# Mutating a nanobody against ribosomal protein bL21

The target was bacterial large ribosomal subunit protein bL21.

Target sequence: MHAVMETGGKQYRVTTGDVVQVEKCVGQVGDKVEIRSLLLLQDDQGVTVDPEQIKTAKVVGEILQQGRNRKVVVFKKKRRKNYRRTQGHRQAFTRLKILEIVK

Starting nanobody, numbered sequentially: EVQLVESGGGLVQAGGSLRLFCAASGFDFREYYFAWLRQAPGKRREWVALILRGGDTYYAKSVKDRFTISRDNAKNTVSLQMNSLKPEDTAIYFCAKRRLHRGIWTESWGQGTQVTVSS

In silico complex, binder last:
Amino acid sequence: MHAVMETGGKQYRVTTGDVVQVEKCVGQVGDKVEIRSLLLLQDDQGVTVDPEQIKTAKVVGEILQQGRNRKVVVFKKKRRKNYRRTQGHRQAFTRLKILEIVK
Amino acid sequence: EVQLVESGGGLVQAGGSLRLFCAASGFDFREYYFAWLRQAPGKRREWVALILRGGDTYYAKSVKDRFTISRDNAKNTVSLQMNSLKPEDTAIYFCAKRRLHRGIWTESWGQGTQVTVSS
């Protein structure tokens, strides 16, 4: 079974056992999170897209990591002299292990 | 004003092809994903095909491998190529926009375009 879930304004196709990097979710490493913003479910019988049918469904994930992406700023290093300031354009993320998709 | 205008329907013989178009205006096209729905006489409206914001596509089992949904973000259009048409594909076809934002679904569709497949 697959789900397309929406979190942080982005869409992710997931199945049980996947590890996905998403926009930061609230919680600590080891916490379980429930994602109920689902766009569709797909199984061997077909695709479910009706909001009334999928509103009771959820994706259960476990937070593996909370962090920020590191951007390599090679061209900024060439201009280092007056640019000691590090811009925090690093994107906050959460790594989730998909434990279960509950229909 | 938000509009979805379907076109390209008509009468076609079984085994034939049609291409449907959906012209969208009055909203930020790139923020939505789109679906084609259809309603045959005496039946409930059913989804047919769906295309996500990033271009991924999904199809109802009855039309998989025969129909192709596509979107053109530059022209604000959605299309449905329908091949190997069967009489059971006869229906009014609706273009729908959908968005899920902070747990709130928004969905609307146009007036539809009639597809009739003769045997």

All structures, and all verdicts on whether a mutation helped or hurt binding, were computed rather than measured.

## CDR2 and CDR3 around target Leu39 and Leu40

The first design combined R53Q, Y58S and Y59M in CDR2 with L100M in CDR3. Arg53 had hydrogen-bonded to the backbone of target Gly9, Tyr58 had rested on Leu40, Tyr59 had grazed Val47, and Leu100 had covered Ser37, Leu38 and Leu39. Predicted affinity fell sharply from the start. No reliable binding pose emerged, and no single mutation could be blamed.

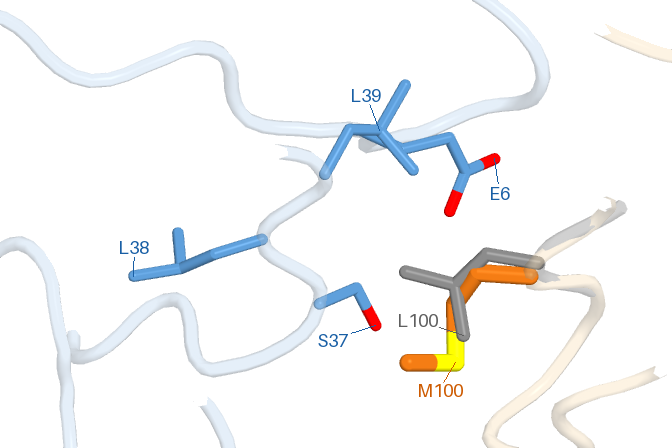
L100M beside target Glu6, Ser37, Leu38 and Leu39, with the old side chain gray, the new one orange and target residues blue. The close-ups each come from a single predicted structure, whose polar contacts are dashed; the text follows the consensus of the predictions, so the two can differ.

Next came H101Y and W105M in CDR3. His101 had made no lasting contact, while Trp105 had lain against target Leu39 and Pro51. This was a better predicted binder and became the best design so far. Met105 kept both contacts and Tyr101 gained none. A slimmer side chain may have suited that hydrophobic patch, although the mutations were not separated.

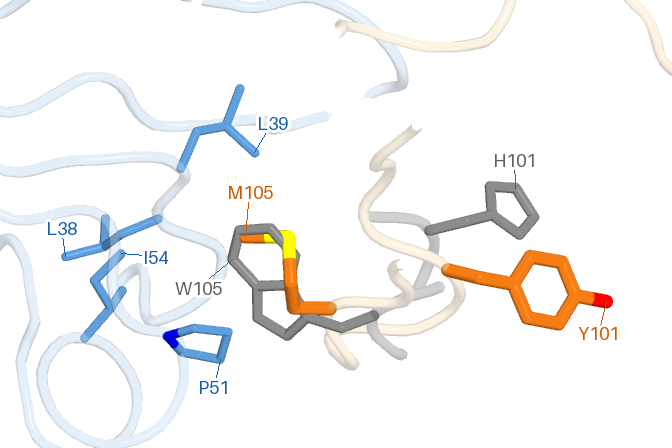
W105M and H101Y, with target Leu38, Leu39, Pro51 and Ile54.

R53S and Y58M were tried on that background. There, Arg53 had added a salt bridge with target Glu6 to its Gly9 bond, while Tyr58 hydrogen-bonded to Arg13 and touched Leu40, Gln42 and Val47. The modelled interaction got much weaker. The nanobody could not be placed with confidence, perhaps because two polar anchors went at once.

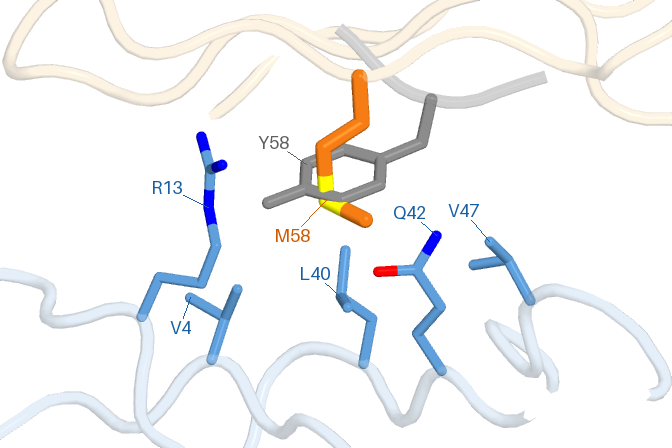
Y58M among target Val4, Arg13, Leu40, Gln42 and Val47.

R98D and M105Y changed CDR3, where Arg98 had hydrogen-bonded to the backbone of target Val49 and Met105 had touched Leu39 and Pro51. Predicted binding was greatly reduced, and the pose was uncertain. Aspartate is short and cannot donate arginine's hydrogen bond, though the bulkier Tyr105 may also have contributed.

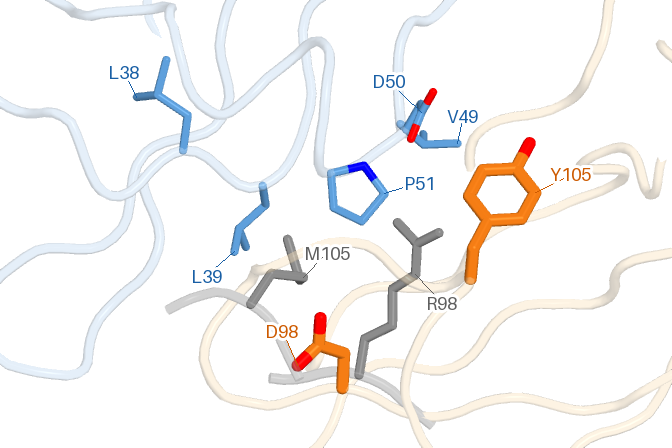
M105Y and R98D laid onto the earlier design's pose, with target Leu38, Leu39, Val49, Asp50 and Pro51.

## CDR1 against target Leu39

Y33L replaced a CDR1 tyrosine that had leaned on target Leu39. Predicted affinity rose, and the mutation was carried forward. Leu33 touched the same residue, and binder Arg98 gained packing against target Val49. A compact aliphatic side chain plausibly fitted this strand leucine more easily and let CDR3 settle.

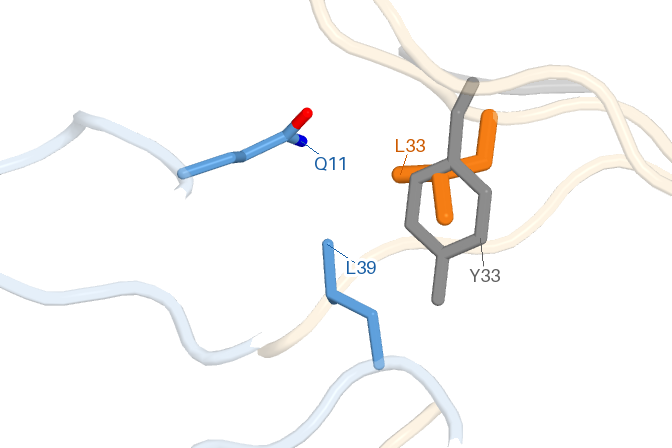
Y33L beside target Gln11 and Leu39.

The following design paired the reversal L33Y with R99H in CDR3. Leu33 had contacted target Leu39, whereas Arg99 had no steady partner. The result was a poorer predicted binder, so Leu33 stayed. Tyr33 kept the Leu39 contact and even hydrogen-bonded to target Glu6, a reminder that an extra bond need not improve a design.

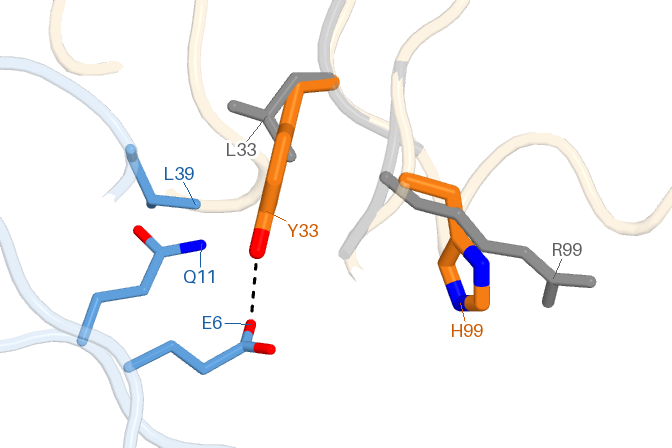
L33Y and R99H, with target Glu6, Gln11 and Leu39.

## The loops facing target Glu6 and Arg13

L52T, R53D, Y59L and L100Q went in together. Leu52 and Tyr59 had only brushed the target, Arg53 had held target Glu6 and Gly9, and Leu100 had touched Glu6, Ser37 and Leu39. Predicted affinity fell steeply. Thr52 met target Val4, Asp53 hydrogen-bonded to Gln11, and Gln100 bonded to Glu6 and Leu38. These contacts apparently could not repay the lost salt bridge and binder Arg98's lost packing on target Val49 and Pro51.

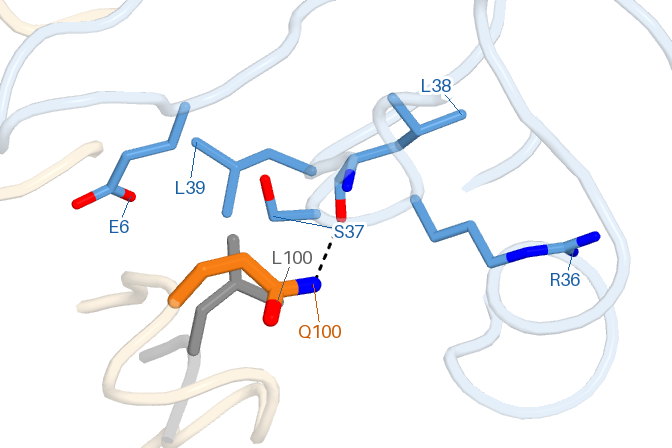
L100Q with target Glu6 and Arg36 through Leu39.

Y58Q alone replaced the CDR2 tyrosine that had bonded to target Arg13 and lain across Leu40, Gln42 and Val47. It gave a far poorer predicted binder with no dependable pose. Glutamine can form hydrogen bonds but lacks a broad ring, which suggested that polarity alone was insufficient here.

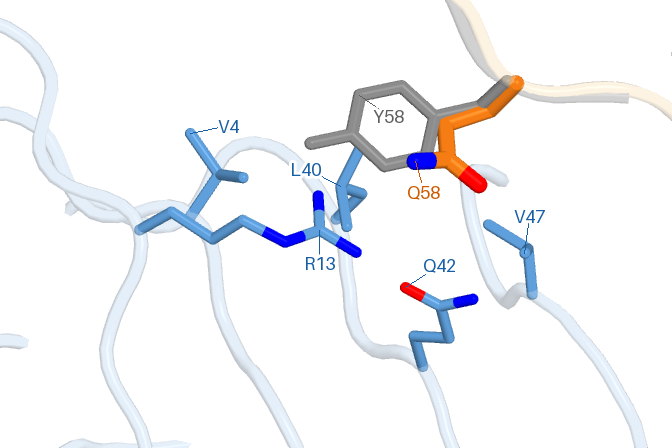
Y58Q amid target Val4, Arg13, Leu40, Gln42 and Val47.

Another design combined R53Y, L100I, G103W and M105I. Arg53 had bonded to target Glu6 and Gly9, Leu100 and Met105 had shared Leu39, and Gly103 had skimmed Arg36 and Ser37. The modelled interaction became far weaker, without a trustworthy pose. Losing the charge or crowding CDR3 with tryptophan were both possible causes.

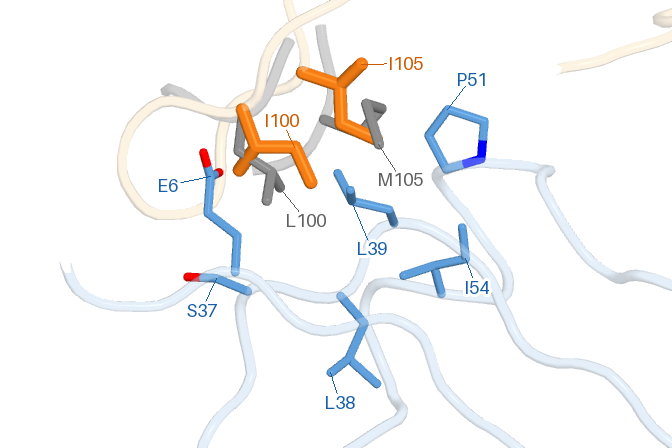
L100I and M105I, with target Glu6, Ser37, Leu39, Pro51 and Ile54.

## CDR1, CDR3 and the target helix at Pro51

E31I, L33Y, M105I and E107Q were then made together. Neither glutamate had a stable contact, Leu33 had touched target Leu39, and Met105 had spanned Leu39 and Pro51. Predicted binding was improved, making this the best design so far.

Ile105 now sat on target Pro51 and Ile54, Gln107 grazed Pro51, and Tyr33 stayed on Leu39, while Ile31 found no partner. Binder Leu50 gained packing on target Val49 as Arg98 lost it. Branched isoleucine may have suited the helix, or shedding two negative charges may have helped, but no mutation was isolated.

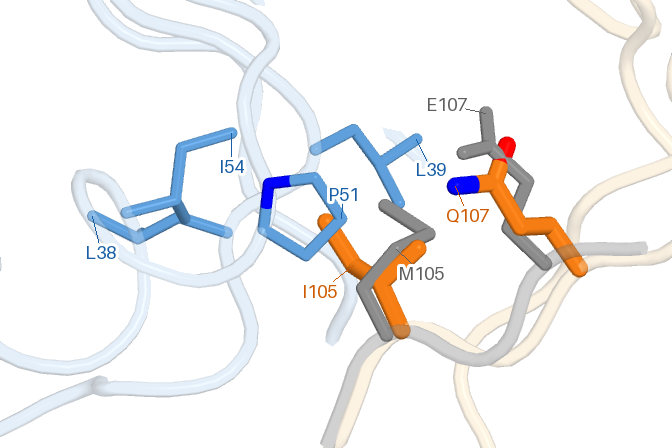
M105I and E107Q, with target Leu38, Leu39, Pro51 and Ile54.

Q107T altered the glutamine that had lightly touched target Pro51. Predicted affinity fell a long way, and Gln107 was retained. Thr107 grazed Pro51 too, while binder Leu100 traded target Glu6 for Leu38. These small shifts did not explain the loss.

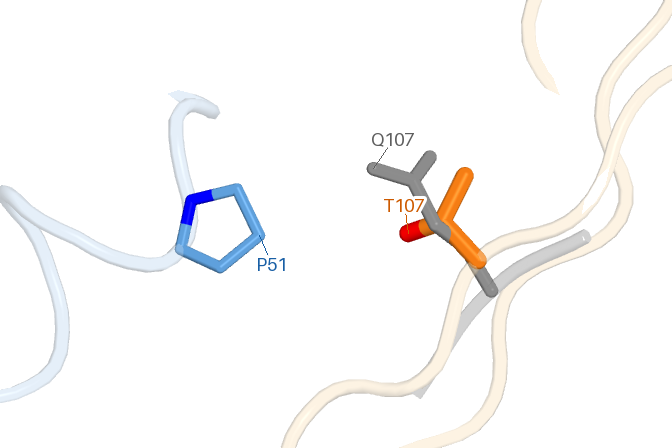
Q107T next to target Pro51.

## CDR2 and CDR3 across the target's strands

R53H, Y58F, R98L and L100I changed residues that had bonded to target Glu6 and Gly9 (Arg53), Arg13 (Tyr58) and Val49 (Arg98), or covered Glu6, Ser37 and Leu39 (Leu100). Predicted binding was severely reduced. No convincing pose remained, probably because several polar links were removed together.

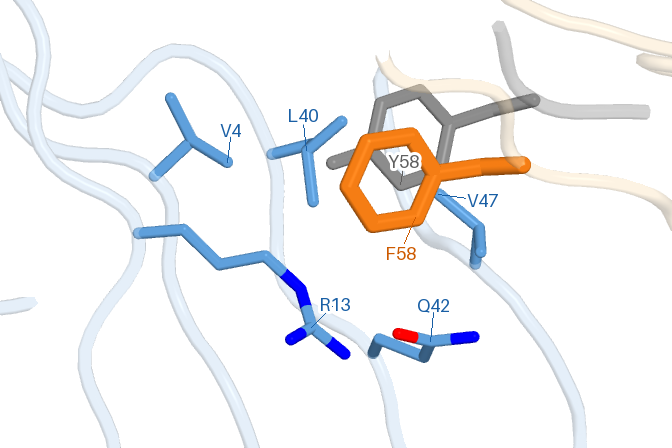
Y58F with target Val4, Arg13, Leu40, Gln42 and Val47.

Y58W enlarged the ring that had reached target Arg13, Leu40, Gln42 and Val47. The modelled interaction got weaker. Trp58 lay on target Val4, Leu40 and Val47 but lost the Arg13 bond and the Gln42 contact. Retained aromatic packing may explain why it cost less than glutamine had.

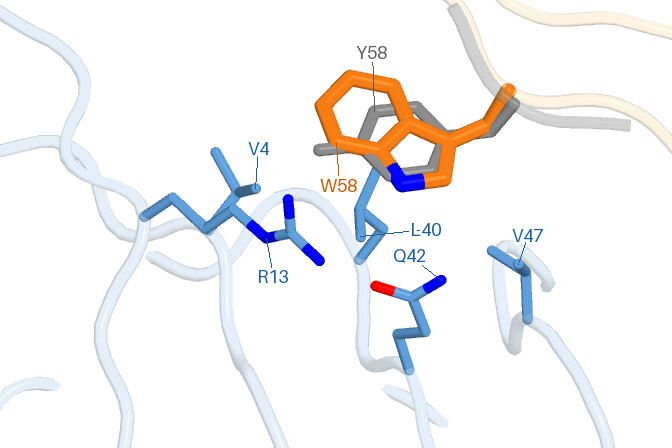
Y58W beside target Val4, Arg13, Leu40, Gln42 and Val47.

R53N, Y58F, R98Y and G103P came next. Arg53, Tyr58 and Arg98 had supplied bonds to target Glu6, Gly9, Arg13 and Val49, while Gly103 had brushed Arg36 and Ser37. This was a much poorer predicted binder whose placement was unresolved. Besides the missing bonding groups, proline may have distorted CDR3.

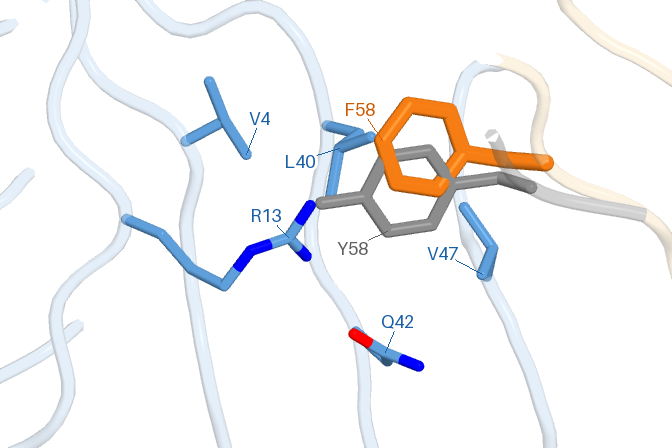
Y58F near target Val4, Arg13, Leu40, Gln42 and Val47.

R53N was also paired with L100W. Arg53 had engaged target Glu6 and Gly9, and Leu100 had rested on Glu6, Ser37 and Leu39. Predicted binding was essentially unchanged, and the pair was not adopted. Asn53 hydrogen-bonded to and packed against target Gln11, while Trp100 lay on Arg36 and Ser37. These contacts may have offset the lost salt bridge and binder Ile105's lost contact with target Ile54.

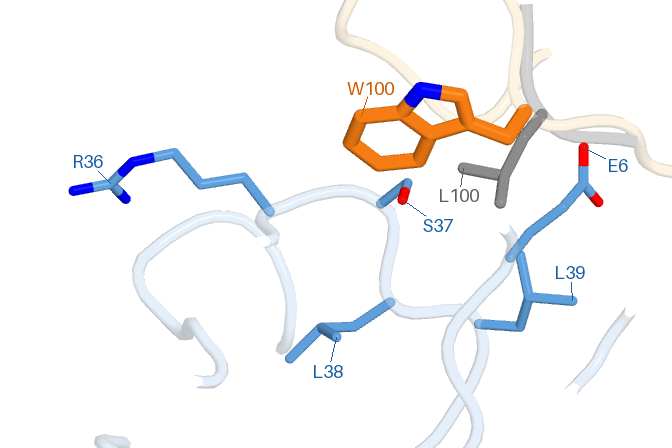
L100W with target Glu6 and Arg36 through Leu39.

L100D put an acid where leucine had touched target Glu6, Ser37 and Leu39. Predicted affinity dropped sharply. Asp100 hydrogen-bonded to target Ser37 but sat close to negatively charged Glu6, and binder Tyr58 lost its bond to target Arg13. Charge repulsion was the likely cause.

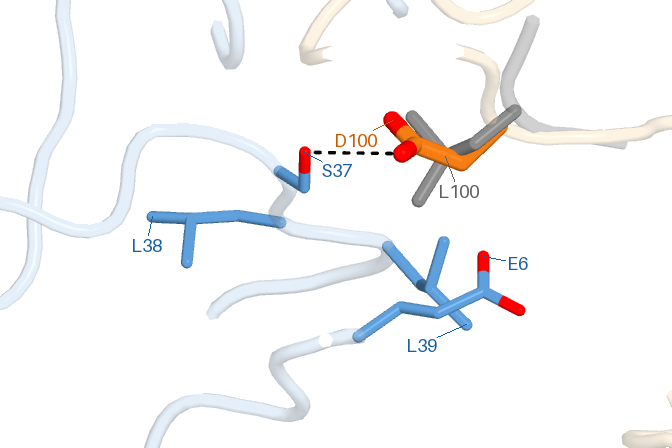
L100D beside target Glu6 and Arg36 through Leu39.

L50I and Y58V both fell in CDR2. Leu50 had touched target Val49, and Tyr58 had reached Arg13, Leu40, Gln42 and Val47. The modelled interaction weakened greatly. Ile50 kept its contact, whereas Val58 retained only target Leu40 and Val47, making the missing tyrosine the likelier culprit.

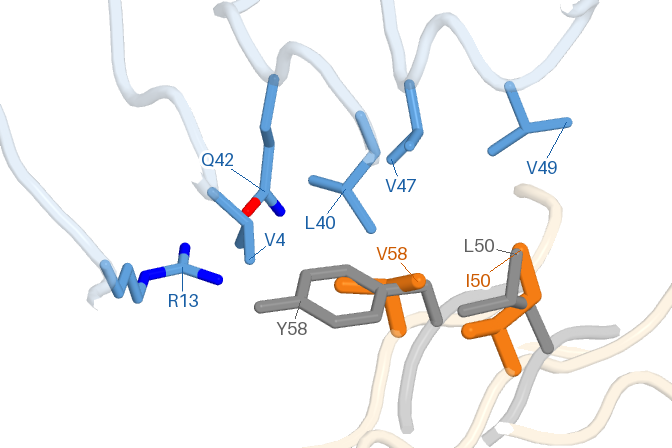
Y58V and L50I, with target Arg13, Leu40, Gln42, Val47 and Val49.

Y58S substituted a small hydroxyl side chain for that same tyrosine, with its bond to target Arg13 and its strand packing. The design was a far poorer predicted binder. Ser58 touched only target Val47. The hydroxyl apparently needed the ring both to carry it to Arg13 and to cover the surface beneath.

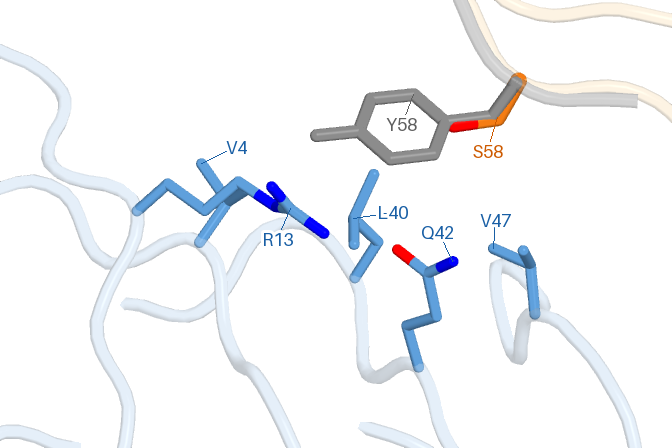
Y58S among target Val4, Arg13, Leu40, Gln42 and Val47.

## CDR3 against target Pro51 and Ile54

I105Y placed an aromatic ring where isoleucine had sat on target Pro51 and Ile54. Predicted binding was reduced. Tyr105 kept only Pro51. Elsewhere, binder Arg53 lost its salt bridge to target Glu6, Tyr58 its bond to Arg13, and Arg98 its packing on Pro51, suggesting that the ring nudged the whole nanobody.

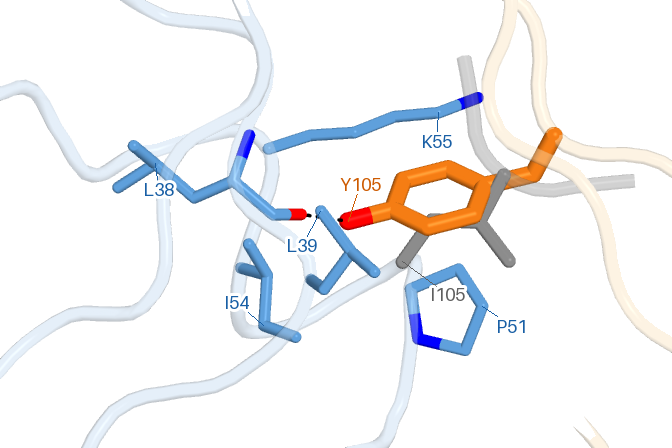
I105Y with target Leu38, Leu39, Pro51, Ile54 and Lys55.

## The interface as a whole

The best design overall differed from the start by E31I, H101Y, W105I and E107Q. It was a far better predicted binder than the starting nanobody, and its interface was modelled with confidence.

Final sequence: EVQLVESGGGLVQAGGSLRLFCAASGFDFRIYYFAWLRQAPGKRREWVALILRGGDTYYAKSVKDRFTISRDNAKNTVSLQMNSLKPEDTAIYFCAKRRLYRGIITQSWGQGTQVTVSS

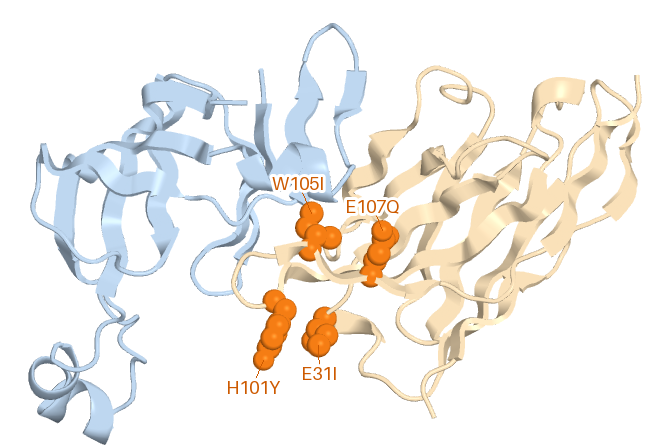
The final complex, with the target pale blue, the binder pale orange and side chains that differ from the start as orange spheres.

The predictions favored hydrophobic cover over target Leu39, Leu40, Val47, Val49 and Pro51, framed by polar anchors. The clearest preference was tyrosine at binder position 58, which combined ring packing with a hydrogen bond to target Arg13. Arg98 bonded to the target backbone at Val49, though it was only replaced alongside other residues. Arg53 paired with target Glu6, but asparagine was tolerated in company with Trp100.

Position 100 suited a hydrophobic side chain, and position 105 a medium-sized one such as isoleucine against the helix. Position 33 covered target Leu39 with either tyrosine or leucine, and leucine did better in the only isolated comparison. Binder Trp47 and Leu50 covered target Val49. The predictions argued against replacing Tyr58, putting an acid at position 100, using tyrosine at 105 or threonine at 107, and removing several polar anchors at once.